User: The target is a PaaI family thioesterase from Alloalcanivorax, and the binder is a nanobody.

Target sequence: MGQFDRIAEMMTPPFLRLLGVETVSIESGRVVSRLPVREALHQQNGYVHAGAVGTLADHTAGAAAGTLLDDAHMPLTAEYKVNMLRPALGVALVCEATVLKAGRALTVAESEVFAEDEQGQRKLIAKATVTLAIVPVR

Starting nanobody: EVQLVESGGGLVQPGGSLRLSCTASGMIYRIVATGWYRQAPGNQRELAATIFSGGGTYYADSVKGRFTISRDKNTVYLQMNSLKPEDTAVYYCHLGSLDRGRRLDEYWGQGTQVTVSS

Here is the predicted structure of the unmutated complex.
């Protein structure tokens, strides 16, 4: 059983599978994910829907928090704020989430979401601060 | 300095009720979550209930349906009904806040004893 098998499984719930989110890397306190863009993810003007951007940012941050927990606990989002900085245009979104502070009952993580073009160049399109409550696994 | 003052603990018979309260004083920028944790002898401190700034709540399975958490400004309450001996513990108030620099501050009360015994 791999060191972060639980975290990798955490990144594949039905909604993340519906969106097509892929796990790029899992490290202690840091997770990177990727969301290939397809038409189903677009909003009415051809940008990736803000809901998909928010989901990517929130869930990747939760996974990053999860890497610091034992298997009796899980992160539960208490709140998050997403700042949309640029139009979400590209062939994929890449989210880099890092734990900023791991408290006893709460963890704060930050997600940076980049749009990647066909040449692999990235632009920061959103940034999120995610506060997670540490709760027992049900 | 932020201080949490708990009250409402005590001795009660099985099936009884207690209401805990916790009032936060001092400079608090923004409360993100506040709630109650409990620690029975020989055990680790565990979550009983929490309420988030938006009003959403989370309950441990062991208390769900029997405990109700609520908040009024800087005071958080735990209504504890249908108490069982296994609810015997020290109950600690918790408050998490974020300052404008996104630093997380967590505060803990000194605890109030709840004893459920016939």
């Amino acid at each position: 059983m791999g060191q972060f098998d639980r975290i990798a499984e955490m990144m594949t719930p039905p909604f993340l599978r519906l969106l097509g989110v892929e796990t790029v890397s899992i490290e202690s306190g840091r997770v990177v994910s990727r969301l290939p863009v397809r038409e189903a993810l677009h909003q009415q003007n051809g940008y990736v829907h803000a809901g998909a951007v928010g989901t990517l940012a929130d869930h990747t941050a939760g996974a990053a928090a999860g890497t610091l927990l034992d298997d009796a606990h899980m992160p539960l989002t208490a709140e998050y704020k997403v700042n949309m900085l640029r139009p979400a245009l590209g062939v994929a979104l890449v989210c880099e989430a890092t734990v900023l502070k791991a408290g006893r009952a709460l963890t704060v993580a930050e997600s940076e979401v980049f749009a990647e073009d066909e040449q692999g160049q990235r632009k920061l399109i959103a940034k999120a601060t995610v506060t997670l409550a540490i709760v027992p696994v049900r | 300095e932020v201080q949490l003052v708990e009250s409402g603990g005590g001795l009660v018979q099985p099936g009884g009720s207690l209401r805990l309260s916790c009032t936060a004083s001092g400079m608090i920028y923004r409360i993100v979550a506040t709630g109650w944790y409990r620690q029975a002898p020989g055990n680790q401190r565990e979550l009983a209930a929490t309420i988030f700034s938006g009003g959403g709540t989370y309950y441990a399975d062991s208390v769900k349906g029997r405990f109700t958490i609520s908040r009024d400004k800087n005071t958080v309450y735990l209504q504890m009904n249908s108490l069982k001996p296994e609810d015997t513990a020290v109950y600690y108030c918790h408050l998490g806040s974020l300052d404008r620099g996104r630093r997380l501050d967590e505060y803990w009360g000194q605890g109030t004893q709840v004893t459920v015994s016939s």

Where is the site?

Advisor: It is mostly a strand surface, with target Leu76, Ala78, Leu106, Val108 and Val135 offering nonpolar side chains alongside charged Glu79. It also takes in the target's Gly103 to Ala105 loop and its terminal Arg138. Numbering is sequential along each chain, not by an antibody scheme. The structures and all changes in binding come from prediction, not from laboratory measurement.

User: Taking the starting nanobody as the parent, what happens with Arg30 to Lys in CDR1 plus Tyr58 to Gly in CDR2?

Advisor: Predicted affinity decreases sharply. In the parent, Arg30 forms a salt bridge with target Glu79, while Tyr58 lies against target Leu76, Val135 and Arg138 and hydrogen bonds to Arg138 and the Pro136 backbone. The variant cannot be placed reliably. Lysine keeps the charge whereas glycine removes a whole ring, but either substitution could be responsible.

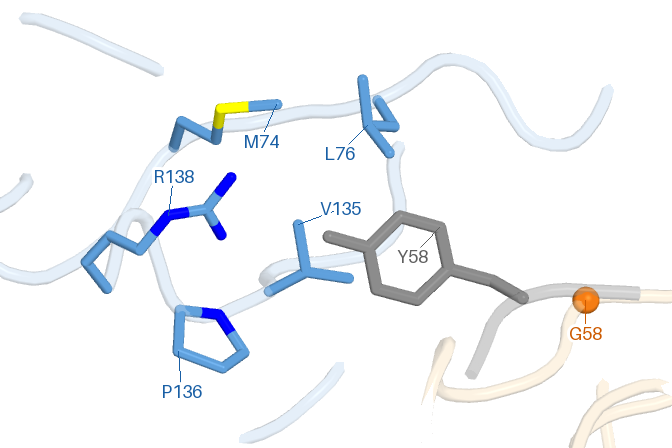
Binder Tyr58 to Gly near target Leu76, Val135, Pro136 and Arg138, with the old side chain gray, the new residue orange and the target's residues blue. The close-ups each come from a single predicted structure, whose polar contacts are dashed; only those that persist from model to model count as bonds in the text.

User: What about Arg102 to Phe in CDR3?

Advisor: Predicted affinity is about the same, so the parent stays. Arg102 pairs with target Glu110 and touches Thr129, but it also sits near the target's positive Lys127. Phenylalanine makes no lasting contact. Losing an attraction and a repulsion together may even out.

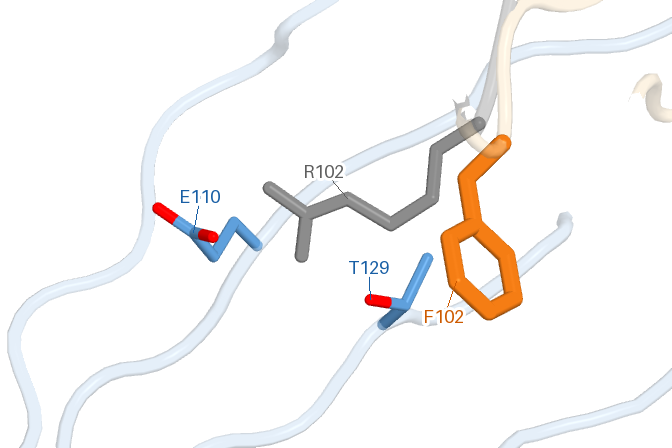
Binder Arg102 to Phe, with target Glu110 and Thr129.

User: And Arg30 to Lys together with Gly96 to Tyr in CDR3?

Advisor: The calculation strongly disfavors this pair, and it is dropped. The parent's Gly96 only grazes target Leu106, and the variant has no dependable pose. A tyrosine may not fit there, or the shorter lysine may reach target Glu79 poorly. Both variants containing Lys30 fare badly, but neither isolates it.

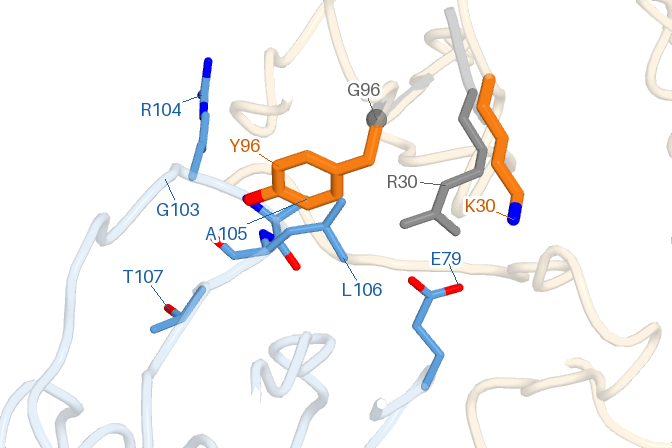
Binder Arg30 to Lys and Gly96 to Tyr, laid onto the parent's pose, with target Glu79 and Gly103 through Thr107.

User: How does His94 to Tyr, at the base of CDR3, fare?

Advisor: Predicted affinity increases, and this variant becomes the parent. Both rings rest on target Ala105 and Leu106, so the contact partners alone do not explain the gain. The larger, less polar ring plausibly covers this nonpolar patch better.

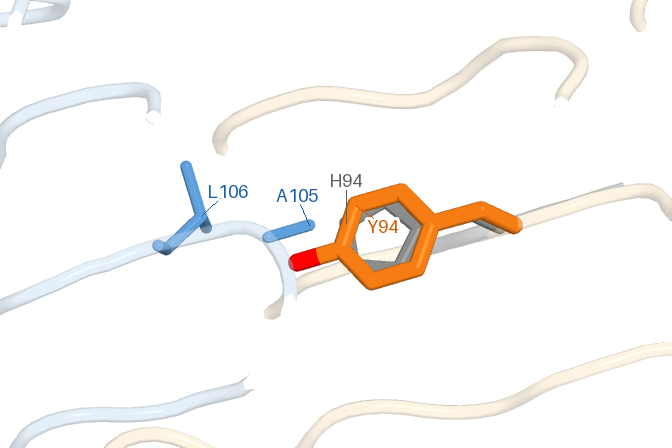
Binder His94 to Tyr, with target Ala105 and Leu106.

User: With Tyr94 in place, what does Glu106 to Ile in CDR3 do?

Advisor: It is computed to be highly unfavorable and is not kept. Binder Glu106 lies against target Gly103 and hydrogen bonds to the backbone of target Arg104, Ala105 and Leu106. A carboxylate suits such a run of backbone amides, while isoleucine's side chain cannot accept hydrogen bonds. That probably explains why no reliable pose emerges.

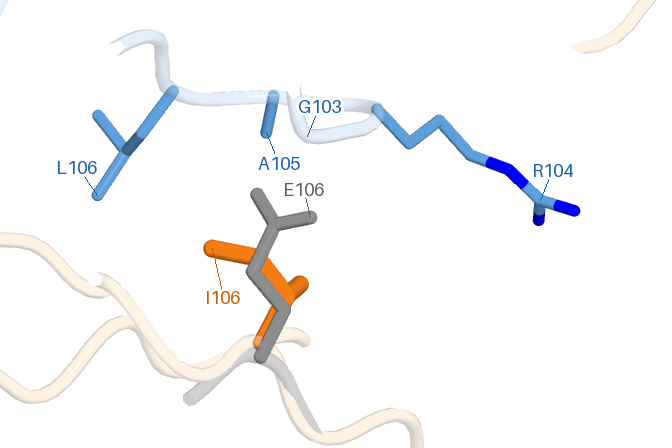
Binder Glu106 to Ile, laid onto the parent's pose, with target Gly103 through Leu106.

User: What about Tyr58 to Trp with Glu106 to Phe?

Advisor: Predicted affinity decreases greatly, so the parent stands. The nanobody is modelled in a different pose, with Trp58 on target Arg6 and Met10, and Phe106 on target Phe4 and Ile7. These replace the contacts around target Val135 and the hydrogen bonds to the target loop. The new contacts likely reflect the loss of the original fit, and the blame cannot be divided between the substitutions.

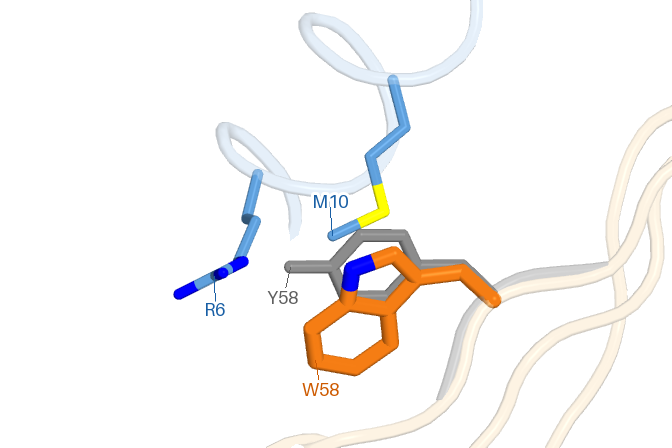
Binder Tyr58 to Trp, with the parent laid onto the new pose near target Arg6 and Met10.

User: And Tyr58 to Ser with Tyr94 to Leu?

Advisor: This variant is heavily disfavored by the calculation and is set aside. It has no trustworthy placement on the target. Serine is probably too small to cover target Leu76 and Val135, and leucine lacks the flat ring that lies on target Ala105 and Leu106. Either loss might be enough.

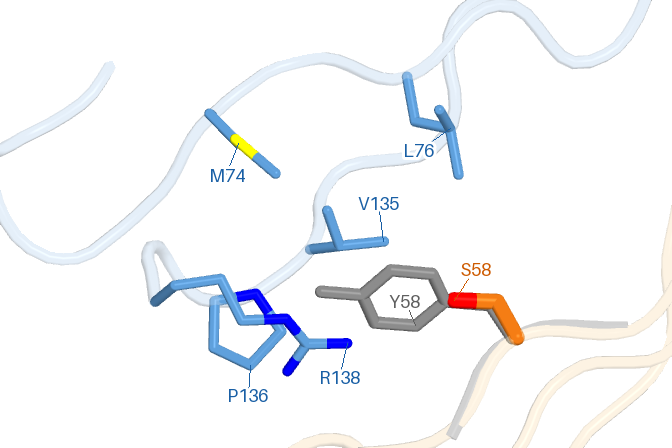
Binder Tyr58 to Ser, laid onto the parent's pose, with target Leu76, Val135, Pro136 and Arg138.

User: What comes of Arg103 to Glu plus Glu106 to Asn, both in CDR3?

Advisor: There is a large decrease in predicted affinity, and neither is kept. Binder Arg103 has no stable target contact in the parent, so suspicion falls on Asn106, which is shorter than glutamate, uncharged, and perhaps unable to hold the target loop's backbone. The variant's pose is uncertain, however, and the charge reversal could contribute.

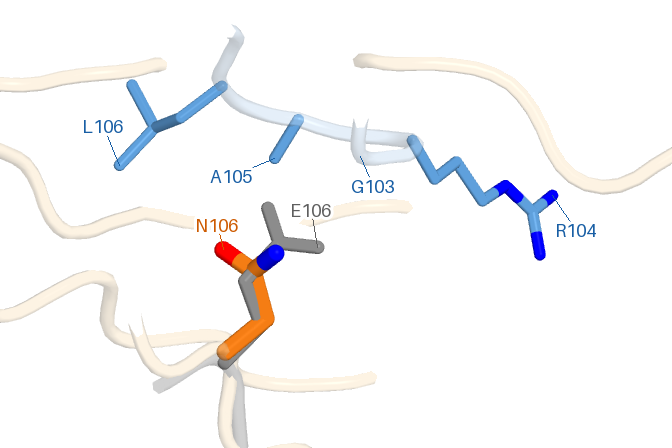
Binder Glu106 to Asn, with target Gly103 through Leu106.

User: How about Arg102 to Met?

Advisor: The calculation is essentially indifferent, and the parent stays. In this parent, unlike the starting design, Arg102 has no persistent partner. Methionine settles against target Thr129, but that contact brings no clear benefit here.

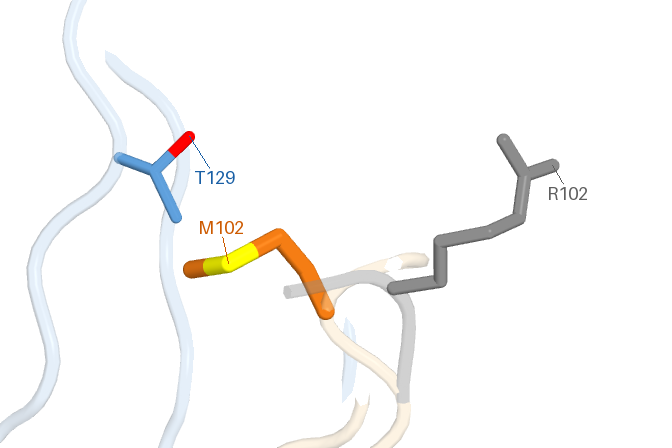
Binder Arg102 to Met, with target Thr129.

User: What does Tyr94 to Ile do?

Advisor: Predicted affinity decreases steeply, so Tyr94 remains. With the ring gone from target Ala105 and Leu106, no convincing pose is found. Since histidine serves and tyrosine does better, the position seems to need a flat aromatic side chain, which a branched aliphatic one cannot replace merely by being hydrophobic.

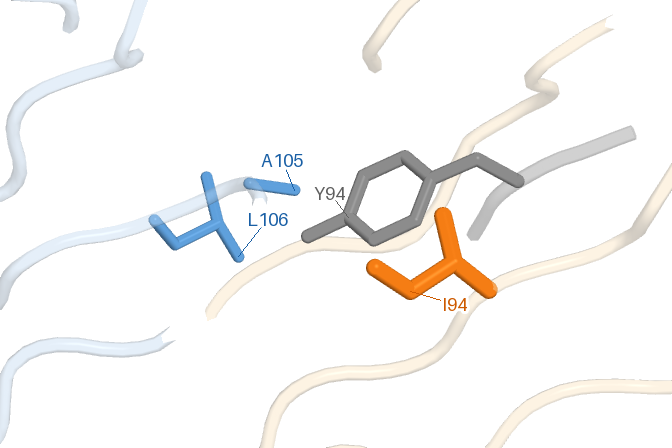
Binder Tyr94 to Ile, with target Ala105 and Leu106.

User: And Ala33 to Gly in CDR1?

Advisor: It is computed to be roughly neutral and is not carried forward. The alanine methyl touches target Leu106, which glycine hardly reaches. That small contact appears to matter little.

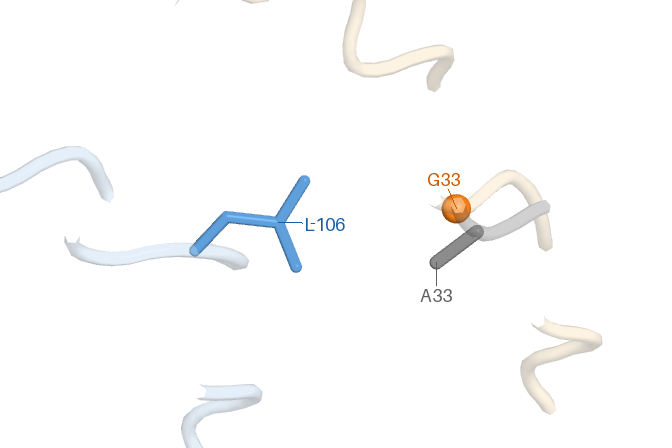
Binder Ala33 to Gly, with target Leu106.

User: What about Tyr59 to Phe in CDR2?

Advisor: Predicted affinity hardly moves, and Tyr59 stays. Either residue hydrogen bonds to target Arg138 through its own backbone, so removing the side chain's hydroxyl leaves the contact intact.

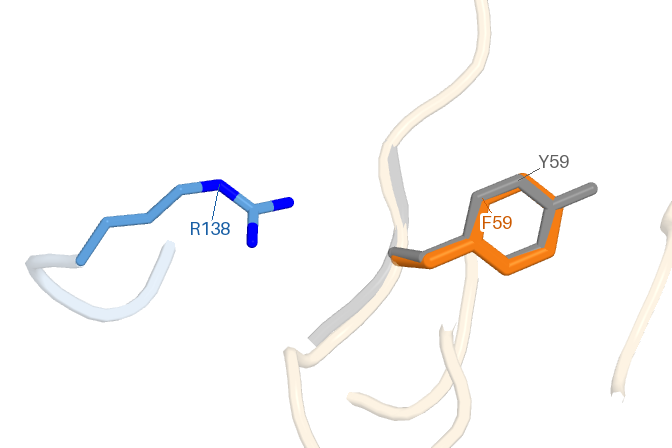
Binder Tyr59 to Phe, with target Arg138.

User: How does Tyr58 to Phe combined with Arg102 to Met fare?

Advisor: The pair is favored by the calculation, and both join Tyr94 in the new parent. Phe58 gives up the hydrogen bond to the backbone of target Pro136 and packs against that proline, while still touching target Leu76, Val135 and Arg138. Met102 again meets target Thr129. Because Met102 alone is neutral in the same parent, the gain seems to need Phe58, by itself or in combination. A ring without a hydroxyl may suit this largely nonpolar patch better.

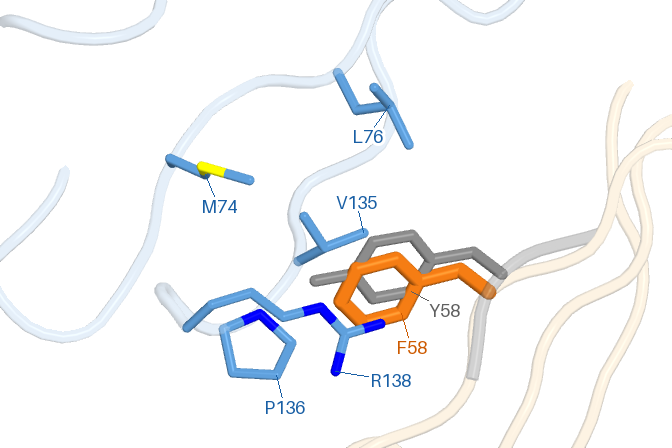
Binder Tyr58 to Phe, with target Leu76, Val135, Pro136 and Arg138.

User: What happens with Tyr59 to Gln plus Leu104 to Tyr in CDR3?

Advisor: Together they are computed to be very unfavorable, and the parent is retained. Binder Leu104 nestles against target Lys101, Leu106 and Val108, whereas tyrosine loses Lys101. Gln59 only brushes target Arg138, without the backbone hydrogen bond. Elsewhere, binder Phe52 leaves target Leu76 and binder Glu106 picks up target Ala105. The bulkier Tyr104 may shift the interface, though its effect is not separated from that of Gln59.

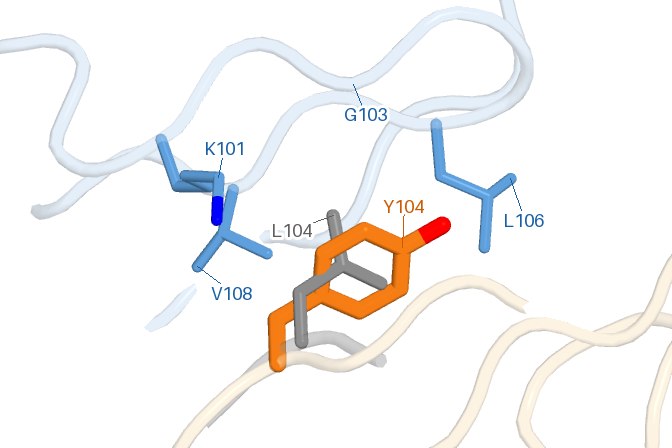
Binder Leu104 to Tyr, with target Lys101, Gly103, Leu106 and Val108.

User: And Leu98 to Val in CDR3?

Advisor: Predicted affinity increases, making this variant the parent. Leucine only skims target Glu79, Val108 and Thr131, while valine packs against Val108. Binder Met102 now reaches target Val108 too. The shorter side chain may let CDR3 settle closer to the strands.

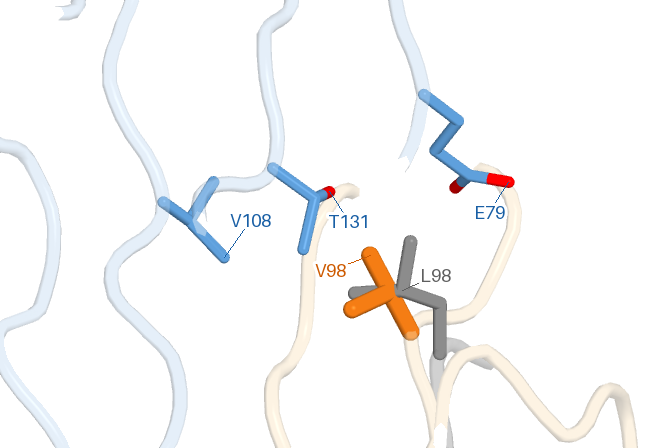
Binder Leu98 to Val, with target Glu79, Val108 and Thr131.

User: What does Tyr59 to Pro do?

Advisor: It leaves predicted affinity about level and is not adopted. The backbone hydrogen bond to target Arg138 survives, although binder Phe58 loses its contact with target Pro136. Proline has no amide hydrogen, so the bond presumably uses its carbonyl oxygen.

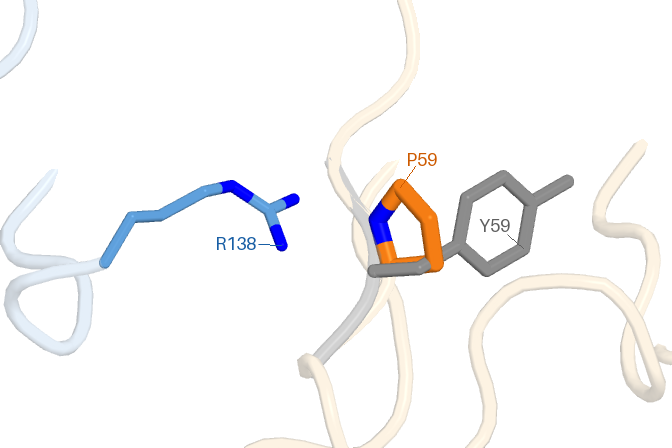
Binder Tyr59 to Pro, with target Arg138.

User: Which design is best overall?

Advisor: It is the one carrying Tyr58 to Phe, His94 to Tyr, Leu98 to Val and Arg102 to Met. The calculation favors it by a wide margin over the start, and its interface is modelled with confidence.

Its sequence: EVQLVESGGGLVQPGGSLRLSCTASGMIYRIVATGWYRQAPGNQRELAATIFSGGGTFYADSVKGRFTISRDKNTVYLQMNSLKPEDTAVYYCYLGSVDRGMRLDEYWGQGTQVTVSS

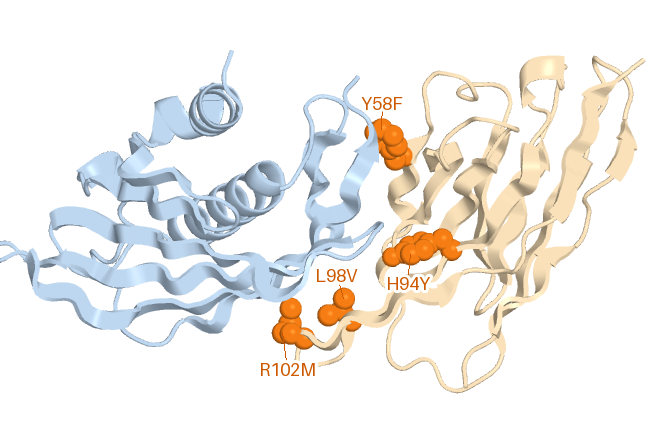
The whole final complex, with the target pale blue, the binder pale orange and the side chains that differ from the start as orange spheres.

User: What does this target want from a binder?

Advisor: At the target's Gly103 to Leu106 stretch, the predictions favor glutamate at binder position 106 to hydrogen bond with the backbone, and an aromatic ring at 94, with tyrosine the best of those tried. Around target Val108 they favor modest aliphatic side chains: valine at binder 98, alongside Leu104 and Met102, though position 102 is tolerant. Near target Val135 and Pro136, they favor phenylalanine at binder 58, at least with Met102 present.

The best model also keeps salt bridges from binder Arg30 to target Glu79 and from binder Asp61 to target Arg138, plus nonpolar packing by binder Val32, Leu47 and Phe52, although none of these is varied alone. Binder position 59 contributes through its backbone and accepts phenylalanine or proline.

The predictions argue most directly against isoleucine at binder 94 or 106, and every variant lacking Glu106 fares badly. With less certainty, because the evidence comes from paired substitutions, they also argue against glycine, serine or tryptophan at binder 58, tyrosine at 96 or 104, and lysine at 30.